# Antibody contacts on Stage II sporulation protein AA

A site that mixes exposed leucines with arginine and lysine poses a chemical problem: a binder must cover nonpolar surface while giving the neighbouring charges and backbone groups suitable partners. Here the target is Stage II sporulation protein AA, an anti-sigma F factor antagonist from Geodermatophilaceae, and the binder is an antibody Fv. All structures and outcomes come from computed predictions of the interface, not from binding measurements.

Target sequence: MDETTAPRAQGGTGQEHGTGGTTEVTTALEGDVATLTVTGELTEEARRPLVRTMTDLLLAEPGLRRVRLDTRAVSYVNSAGMAVLVQLQKLGQPRGVELVLVAPPAAVARPLQLSGLWLRFPVEE

Starting design: VH: EVQLVESGAEVVKPGASVKMSCKASGYTFTDYQLHWIKQTPGQGLEWIGAIYPLSGRTSYTQKFKVKATLTSDKSSSTAYMQLSSLTSEDSAVYFCARDNEGDDGGLDYWGQGTSVTVSS VL: DIVMTQSPASLTVSLGQRATISCRASKSDDDDDDNYLHWYQQRPGQPPKLLIYLVSNLHSGVPARFNGSGSGTDFTLNIHPVEEEDAATYYCQHNGEPKATFGSGTKLEIK

A model of the two together, with the target as the first chain:
């Protein structure tokens, strides 16, 4: 029995961004707050490093209360990247771990606003 | 079977406040933004504002920033709107509606409306 | 602050003919995507119903005689052929910022 009855993956949105951007994620931990710094593009390629980092933090830090996602250096966001942000937030929900967007630039804020997701995320400066 | 069930009609005096509710069922309450819309008899739809229950964040049109206060209670899957300092111009039907987050967009489910009558 | 202007305010169309409803958004310098435009149908005594989302996509269960089109600041809802159950008020809505705006509405009557 297949473990997932995933929706039909339509692959059409799987096309790479034409500029060939890369996604880098770095992590800093201070007390019960982690800061994940994302550089480059928030697309499907960002899913694996961000989800792995988030799940590793949740496993390693039972006292974790907040994950600050620093997106100041993000230059592009598409629908897949926004889905990654939602996925990260949902990963923290069972433990009450809050995902917060830190100073999101227009390149992040505007796609979220247009997609009706802007108010979903707490924001700090 | 998504449902939004709004509280019953209100008849209130000028200067009073009213708090109406919108109880959601059939979906994960915290995953969808809820909007509030005013409809005055013989007039169109006027957007008041929205709340995202997960974050508690709100947005209002300028006209309603002082008039309306949006809140929600995650444990009861209920959104609330309080209208303050009521005047006859606040007499209307007030709808709550769910924003279809993601690719589909639009307000896909609506409550039945709460009628507010401000009577001197 | 986007203003949505609908025309006409009311429209009377014979059964089986075409109804055309226009919606114009005020210009926004910050938007490179004015396609967050939706249409709603409101029959008398009922709440509005989502009809078309993102300019041209039919919401589930909406008949193919409804057609949305447009781009930039000018959008159109076409109903062809018009049927008796289409008698309603139609609203456009822009929902591309933390705030949303409805058009003034177009009342469609069927002869």
């Amino acid at each position: 029995m297949d473990e997932t009855t995933a929706p039909r993956a339509q692959g059409g949105t799987g096309q790479e961004h034409g500029t060939g951007g890369t996604t880098e994620v770095t992590t800093a931990l201070e007390g019960d707050v982690a800061t994940l710094t994302v550089t480059g593009e928030l697309t499907e390629e960002a899913r694996r490093p961000l989800v792995r980092t988030m799940t590793d933090l949740l496993l390693a830090e039972p006292g974790l209360r907040r994950v600050r996602l620093d997106t100041r250096a993000v230059s592009y966001v598409n629908s897949a990247g926004m889905a990654v942000l939602v996925q990260l937030q949902k990963l923290g929900q069972p433990r009450g771990v809050e995902l917060v967007l830190v100073a999101p630039p227009a390149a992040v804020a505007r796609p979220l606003q247009l997609s009706g997701l802007w108010l979903r995320f707490p924001v700090e400066e | 079977e998504v449902q939004l069930v709004e509280s019953g009609a209100e008849v209130v005096k000028p200067g009073a406040s009213v708090k109406m509710s919108c109880k959601a069922s059939g979906y994960t309450f915290t995953d969808y933004q809820l909007h509030w819309i005013k409809q005055t008899p013989g007039q169109g739809l006027e957007w008041i504002g929205a709340i995202y229950p997960l974050s508690g964040r709100t947005s209002y049109t300028q006209k309603f920033k002082v008039k309306a206060t949006l809140t929600s209670d995650k444990s009861s899957s209920t959104a609330y709107m309080q209208l303050s300092s009521l005047t006859s111009e606040d007499s209307a039907v007030y709808f709550c509606a769910r924003d279809n987050e993601g690719d589909d967009g639009g307000l896909d489910y609506w409550g039945q409306g709460t009628s507010v009558t401000v009577s001197s | 602050d986007i203003v949505m202007t609908q025309s006409p305010a009311s429209l009377t169309v014979s059964l089986g003919q075409r109804a055309t409803i226009s919606c114009r958004a005020s210009k926004s310098d910050d938007d490179d995507d004015d396609n967050y435009l939706h249409w709603y149908q409101q029959r008398p005594g009922q709440p509005p119903k989502l009809l078309i989302y993102l300019v041209s996509n039919l919401h589930s269960g909406v008949p193919a005689r409804f057609n949305g089109s447009g781009s930039g600041t000018d959008f159109t809802l076409n109903i062809h052929p018009v049927e008796e159950e289409d008698a309603a008020t139609y609203y456009c809505q822009h929902n591309g910022e933390p705030k949303a705006t409805f058009g003034s509405g177009t009342k469609l009557e069927i002869k």

Numbering is sequential along each chain. Antibody residues are marked heavy or light, and all others belong to the target. Each candidate is built from and compared with the template, the best design so far.

## The contacts along Gln113 to Val123

The first candidate has isoleucine in place of light Pro98, in CDR-L3, and is expected to hurt greatly. The proline rests against Gln113, whereas the edited antibody has no reliable modelled pose. A bulkier, branched side chain may fit this turn poorly.

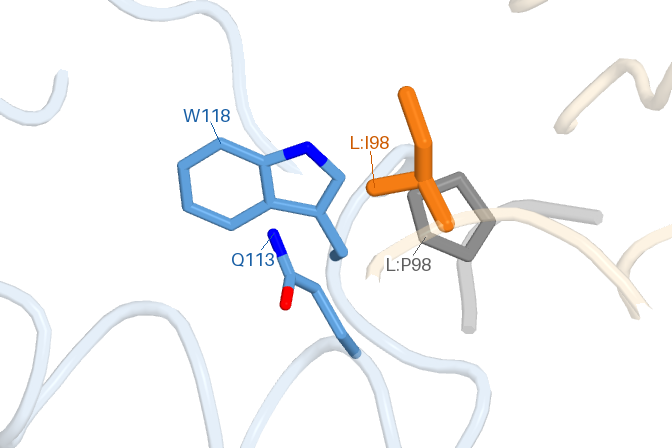
Isoleucine in place of light Pro98 near Gln113 and Trp118, with the old side chain gray, the new one orange and target residues blue. Here and below, any dashes link polar atoms that lie close in one sampled model; some don't hold up in repeat predictions, and the text doesn't count them.

Isoleucine in place of heavy Gln33 (CDR-H1), with glutamine in place of heavy Tyr52 (CDR-H2), is also expected to hurt severely. In the template, the glutamine hydrogen-bonds to the Gly116 backbone, while the tyrosine lies against Leu119 and Arg120 and hydrogen-bonds to the latter. No dependable pose emerges. The edits remove a polar group and an aromatic ring, and either loss could matter.

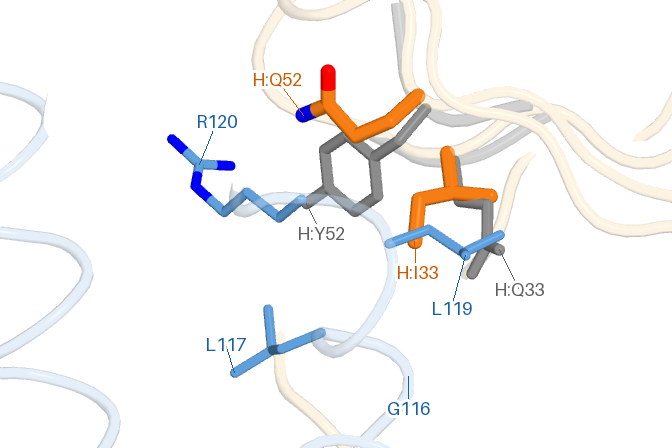
Glutamine in place of heavy Tyr52 and isoleucine in place of heavy Gln33, overlaid on the template pose near Gly116, Leu119 and Arg120.

With asparagine in place of heavy Asp31 (CDR-H1) and tryptophan in place of light Tyr36 (CDR-L1), the next candidate is expected to hurt badly. The aspartate forms salt bridges with Lys90 and Arg120, which a neutral amide cannot reproduce. The tyrosine covers Leu114, where a larger ring may not fit. The new pose is too uncertain to test either explanation.

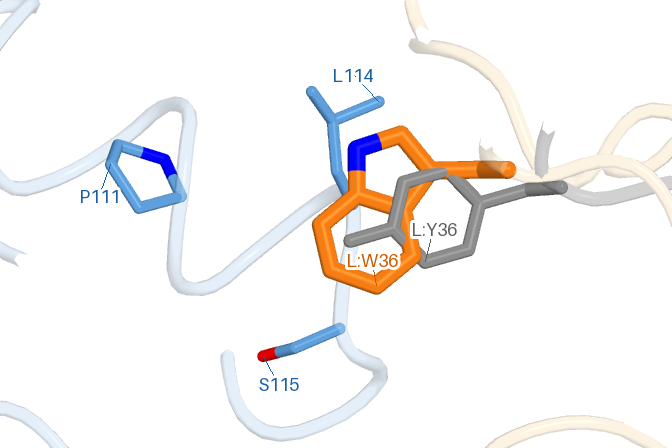
Tryptophan in place of light Tyr36, near Pro111, Leu114 and Ser115.

Glycine in place of heavy Arg57 (CDR-H2), again with tryptophan in place of light Tyr36, is expected to hurt substantially. The arginine hydrogen-bonds to the backbone of Trp118 and Phe121 and touches Leu119 and Val123. Glycine has no side chain for either job, although without a credible pose the shared tryptophan remains equally suspect. The starting design is still the template.

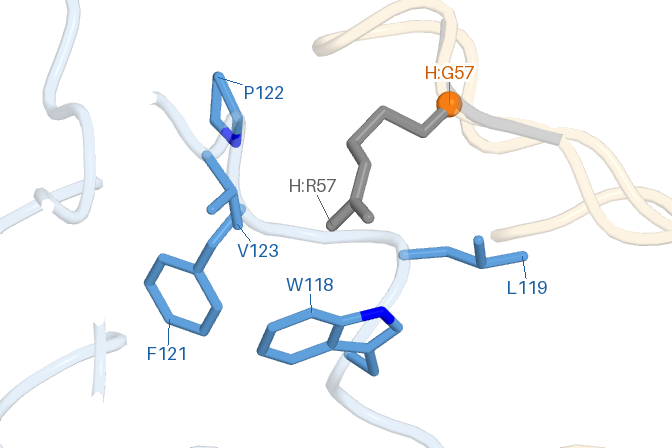
Glycine in place of heavy Arg57, near Trp118, Leu119, Phe121 and Val123.

## CDR-L1 and the Arg110 helix

Serine in place of light Asp30 and tyrosine in place of light Asp31, both in CDR-L1, are together expected to help greatly. Light Asp30 only grazes Arg110, whereas the serine hydrogen-bonds to it through its own backbone. Light Asp31 gives up a salt bridge with Arg110, but the tyrosine settles against Val77, Pro111 and Leu114 and hydrogen-bonds to the Val77 backbone.

Covering this nonpolar patch is plausibly worth more than an exposed ion pair. Light Asp32 also gains a hydrogen bond to Tyr76, and heavy Asp103 one to Ser79, while heavy-chain contacts with Gln89 and Pro122 lapse. Both edits enter the template, their separate contributions unresolved.

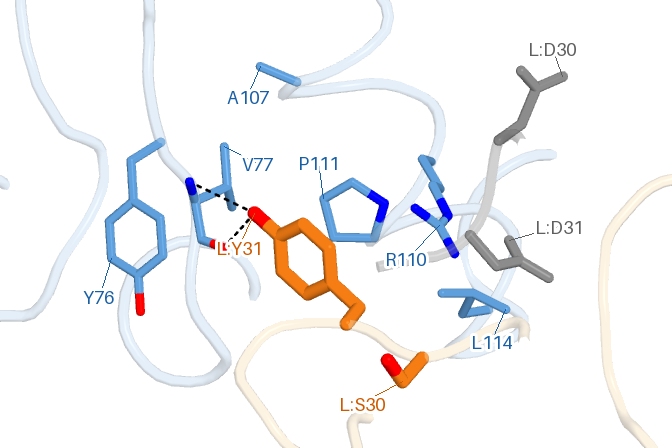
Tyrosine in place of light Asp31 and serine in place of light Asp30, with the old binder overlaid on the new pose near Val77, Arg110, Pro111 and Leu114.

## The heavy chain around Arg120

Asparagine in place of heavy Tyr52 and aspartate in place of heavy Leu54, both in CDR-H2, are expected to hurt sharply. The asparagine still meets Leu119 but loses the tyrosine's packing and hydrogen bond with Arg120. The aspartate abandons the leucine's contact with Arg120 and merely brushes Gln93. Heavy Asp31 also loses its salt bridge to Arg120, suggesting that this arginine needs flanking bulk to hold it in position.

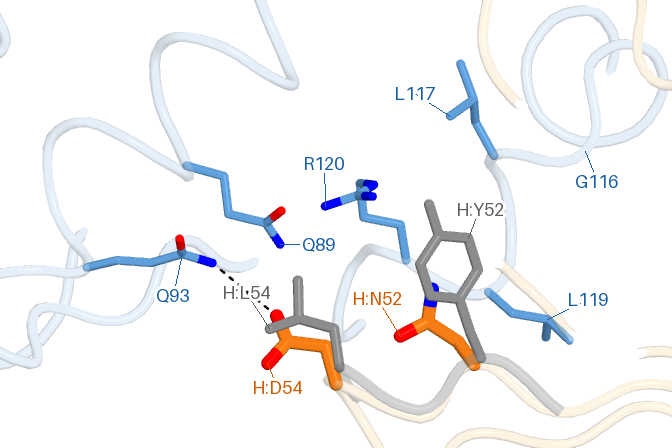
Asparagine in place of heavy Tyr52 and aspartate in place of heavy Leu54, near Gln93, Leu119 and Arg120.

Another candidate carries tyrosine in place of heavy Asp31 and leucine in place of light Asn95 (CDR-L3), and is expected to hurt considerably. The tyrosine keeps the backbone hydrogen bond to Arg120 and gains packing and a hydrogen bond at Gln93, but the salt bridges with Lys90 and Arg120 disappear as the pose shifts. The leucine, like the asparagine, hardly reaches Leu114. Lost charge pairing is the likelier cause.

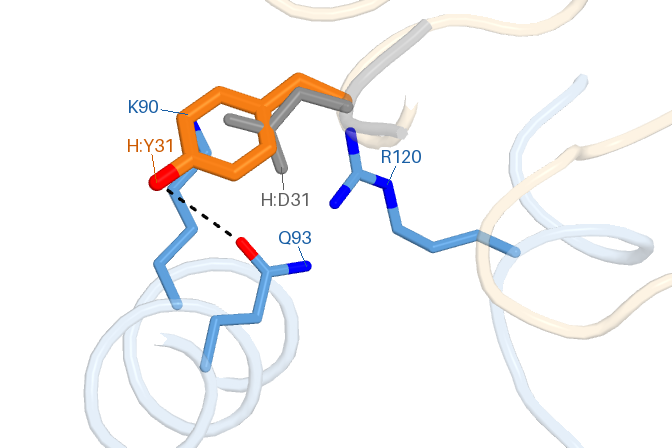
Tyrosine in place of heavy Asp31, with the old binder overlaid on the new pose near Lys90, Gln93 and Arg120.

## CDR-H3 and the surrounding loops

Phenylalanine in place of heavy Asp103 (CDR-H3), with glycine in place of light Pro98, is expected to help. The aspartate's hydrogen bond and packing with Ser79 give way, in a shifted pose, to a ring nestled among Met82, Ala83, Val86 and Leu117. These nonpolar residues should suit phenylalanine better than a carboxylate. The proline has no persistent contact in this template, and the glycine only skims Gln113. The ring offers the clearer explanation, but neither edit is tested alone, and both are carried forward.

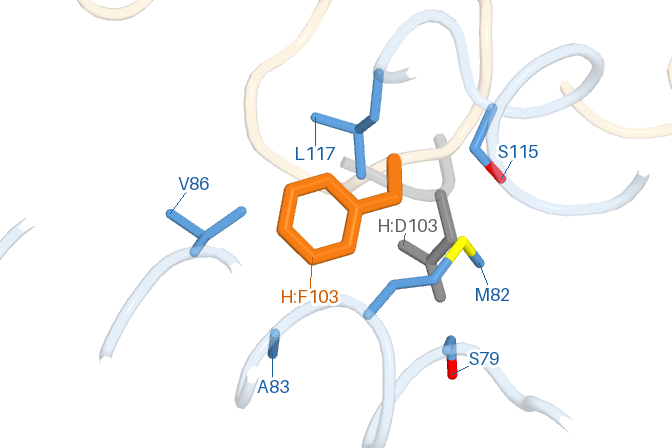
Phenylalanine in place of heavy Asp103, near Ser79, Met82, Ala83, Val86 and Leu117.

Glutamine in place of heavy Ser59 (CDR-H2) and serine in place of light Asp32 (CDR-L1) are expected to hurt markedly. Both heavy-chain variants touch Leu119, but the light-chain serine loses the aspartate's hydrogen bond and packing with Tyr76, retaining just a faint contact with Leu114. The pose moves, and heavy Asp31 loses its Arg120 salt bridge. The Tyr76 contact may help hold the antibody's orientation.

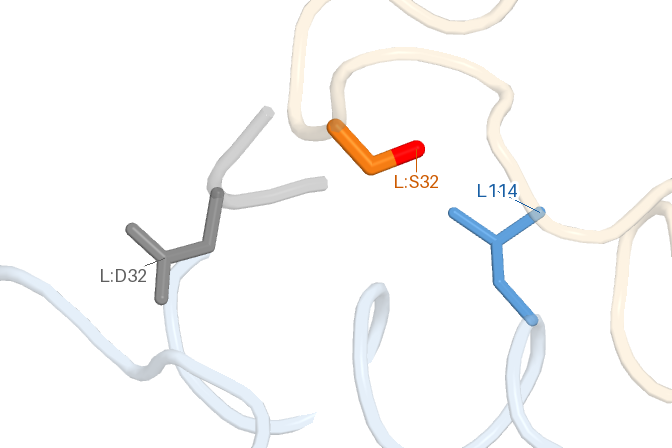
Serine in place of light Asp32, with the old binder overlaid on the new pose near Leu114.

The combination of isoleucine in place of heavy Tyr52 and aspartate in place of light Tyr36 is expected to hurt severely. It removes the rings that cover Leu119, Arg120 and Leu114, and no trustworthy pose results. Isoleucine cannot supply the hydrogen bond to Arg120, and aspartate is a poor partner for a leucine, so either edit could be responsible.

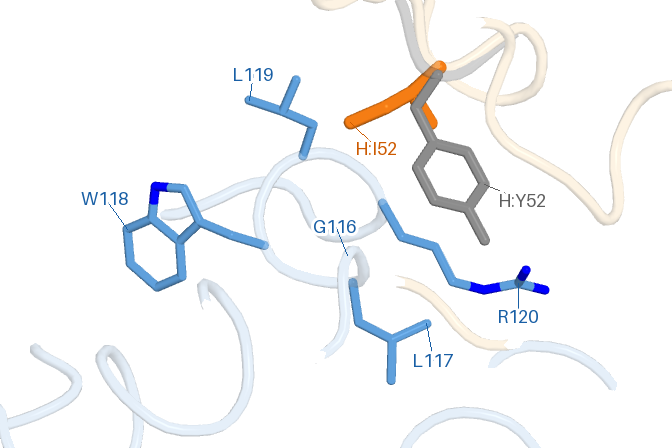
Isoleucine in place of heavy Tyr52, overlaid on the template pose near Leu117, Leu119 and Arg120.

On its own, arginine in place of light Ser30 is expected to hurt greatly. The backbone hydrogen bond to Arg110 survives, and heavy Gln33 even regains its bond to the Gly116 backbone. The contacts do not explain the result, although repulsion from Arg110 is conceivable.

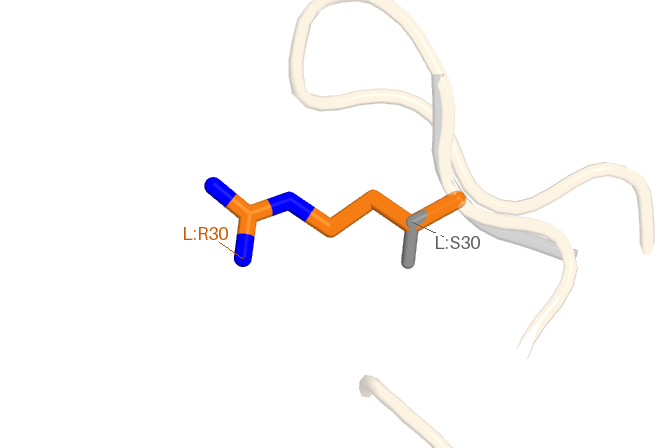
Arginine in place of light Ser30, with the old binder overlaid on the new pose and no target residue close enough to draw.

## The light-chain edge and the target's N-terminal segment

Glutamate in place of light His59, in CDR-L2, is expected to help. The histidine has no lasting target contact, whereas the glutamate forms a salt bridge with Arg8. Light Asp32 also gains contacts with Gly11 and Gly12, and light Asp34 hydrogen-bonds to the Gly11 backbone. The added charge may help secure this glycine-rich, probably flexible segment. The edit joins the template.

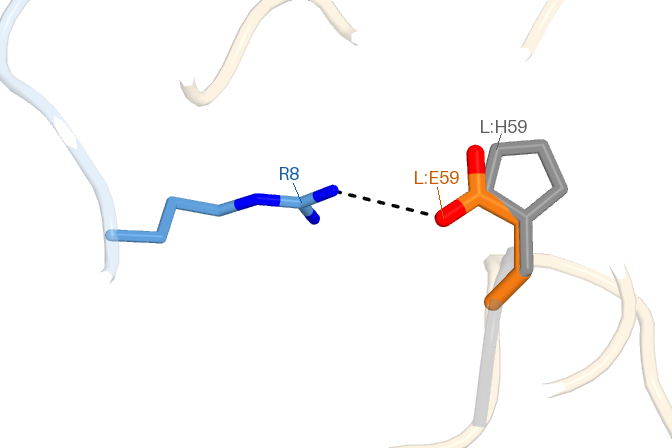
Glutamate in place of light His59, with the old binder overlaid on the new pose near Arg8.

Tyrosine in place of heavy Arg57, with isoleucine in place of light Asp34 (CDR-L1), is expected to hurt substantially. The tyrosine leans on Pro122 but loses the arginine's bonds to the Trp118 and Phe121 backbone. The isoleucine makes no sustained contact, whereas the aspartate touches Ala9 and hydrogen-bonds to the Gln10 and Gly11 backbone. The pose shifts and several Arg120 contacts vanish. Both positions seem to need groups that can engage exposed backbone.

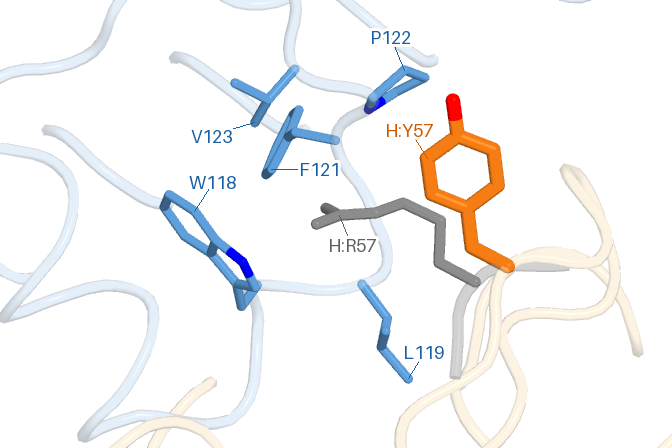
Tyrosine in place of heavy Arg57, near Trp118, Phe121 and Pro122.

## The heavy-chain loops and neighbouring light-chain tyrosines

Leucine in place of heavy Tyr52 and phenylalanine in place of light Tyr53, a framework residue, are expected to hurt badly. The leucine still contacts Leu119 and Arg120 but cannot hydrogen-bond to the arginine, and the phenylalanine loses the tyrosine's contact with Arg8. In the altered pose, heavy Asp31 also loses its Arg120 salt bridge. Each edit removes a hydroxyl, suggesting that nonpolar bulk alone is insufficient at one or both positions.

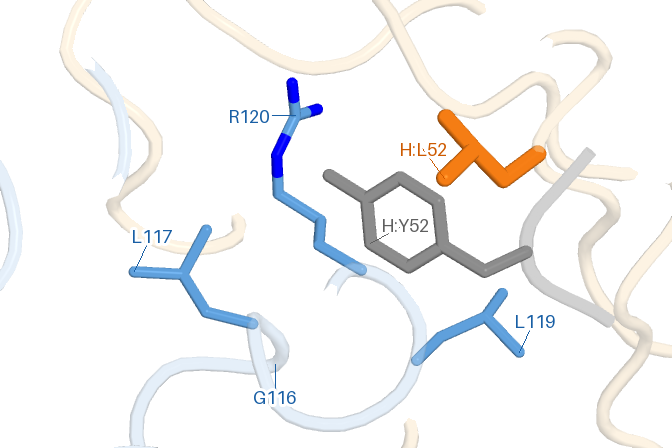
Leucine in place of heavy Tyr52, near Leu117, Leu119 and Arg120.

A candidate with leucine in place of heavy Phe103 and aspartate in place of light Tyr31 is expected to hurt sharply. In the current template, the phenylalanine lies against Thr5, Pro7 and Leu117; the leucine instead meets Ser79, Met82 and Leu117. The restored aspartate makes no stable contact, forfeiting the tyrosine's hold on Val77, Pro111 and Leu114. The pose changes, and heavy Gly102 and heavy Asp104 release Arg8. The result is consistent with a role for either ring.

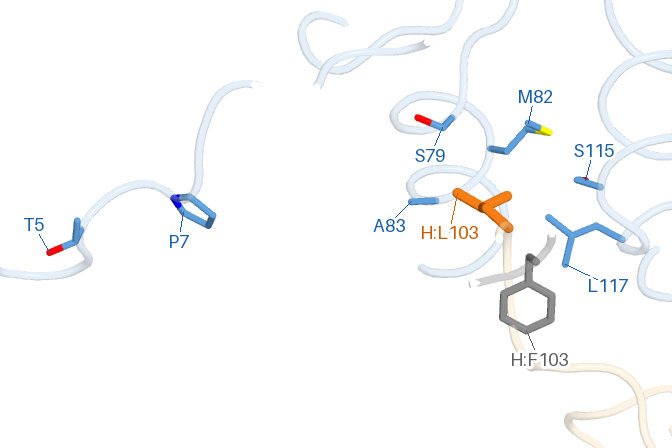
Leucine in place of heavy Phe103, near Thr5, Pro7, Ser79, Met82 and Leu117.

Valine in place of heavy Arg57, with no other edit, is expected to hurt greatly. It scarcely reaches Leu119 and cannot bond to the Trp118 and Phe121 backbone. As the pose shifts, heavy Tyr52 and heavy Leu54 lose interactions with Arg120. This isolates the position and, together with the glycine and tyrosine candidates, points to a need for a long hydrogen-bond donor.

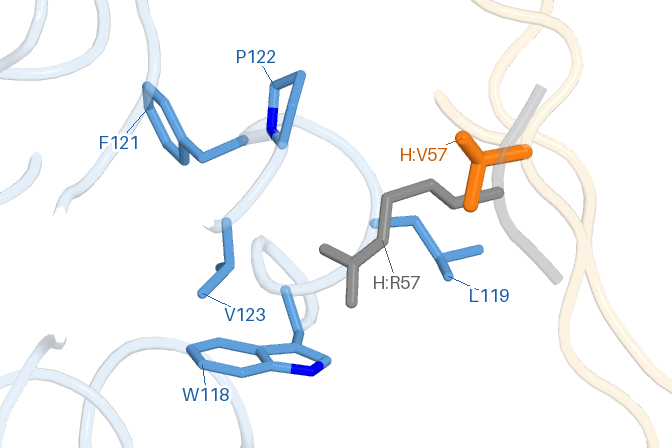
Valine in place of heavy Arg57, near Trp118, Leu119 and Phe121.

Glycine in place of heavy Leu54 is expected to hurt considerably. The leucine's packing against Arg120 disappears, the pose moves, and heavy Ser55 loses its bond to the Leu119 backbone. As the aspartate variant also suggests, a nonpolar side chain here probably supports the arginine and steadies CDR-H2.

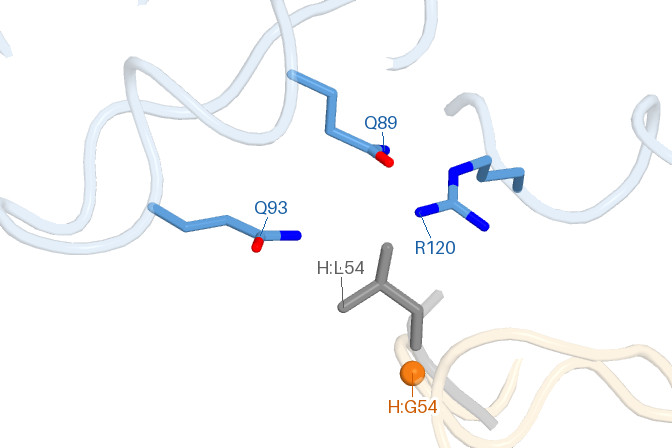
Glycine in place of heavy Leu54, near Gln89, Gln93 and Arg120.

## The assembled interface

The best design combines light Ser30, light Tyr31, light Glu59, light Gly98 and heavy Phe103. Its modelled interface is confident, and it is predicted to be far better than the starting design.

Final design: VH: EVQLVESGAEVVKPGASVKMSCKASGYTFTDYQLHWIKQTPGQGLEWIGAIYPLSGRTSYTQKFKVKATLTSDKSSSTAYMQLSSLTSEDSAVYFCARDNEGFDGGLDYWGQGTSVTVSS VL: DIVMTQSPASLTVSLGQRATISCRASKSDSYDDDNYLHWYQQRPGQPPKLLIYLVSNLESGVPARFNGSGSGTDFTLNIHPVEEEDAATYYCQHNGEGKATFGSGTKLEIK

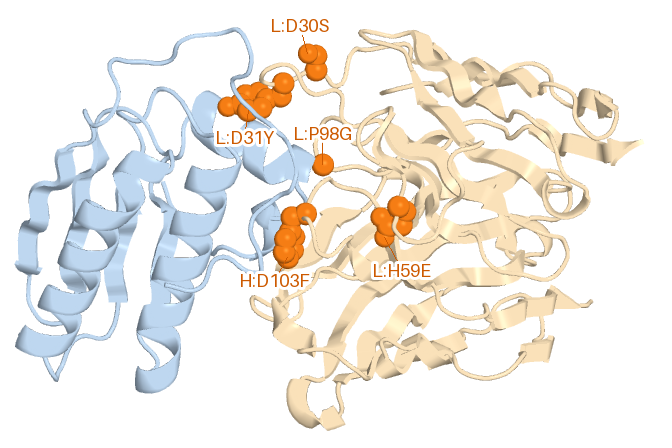
The final complex, with the target pale blue, the binder pale orange and side chains that differ from the start shown as orange spheres.

The predictions favor keeping the heavy-chain arrangement around Leu119 and Arg120: an acid at heavy 31 for Lys90 and Arg120, a ring with a hydroxyl at heavy 52, nonpolar bulk at heavy 54, and arginine at heavy 57 for the Trp118 and Phe121 backbone. They also favor aromatic cover of the nonpolar surface, with tyrosines at light 31 and light 36 around Leu114 and phenylalanine at heavy 103 against Leu117. At the edge, they favor glutamate at light 59 for Arg8, and aspartates at light 32 and light 34 for Tyr76 and the N-terminal backbone.

The changes to avoid are shortening heavy Arg57, removing heavy Leu54's side chain, placing arginine at light 30 and, at least in the starting design, placing isoleucine at light 98. These rest on single edits, as does the preference for light Glu59. The other preferences come from paired edits and are less certain.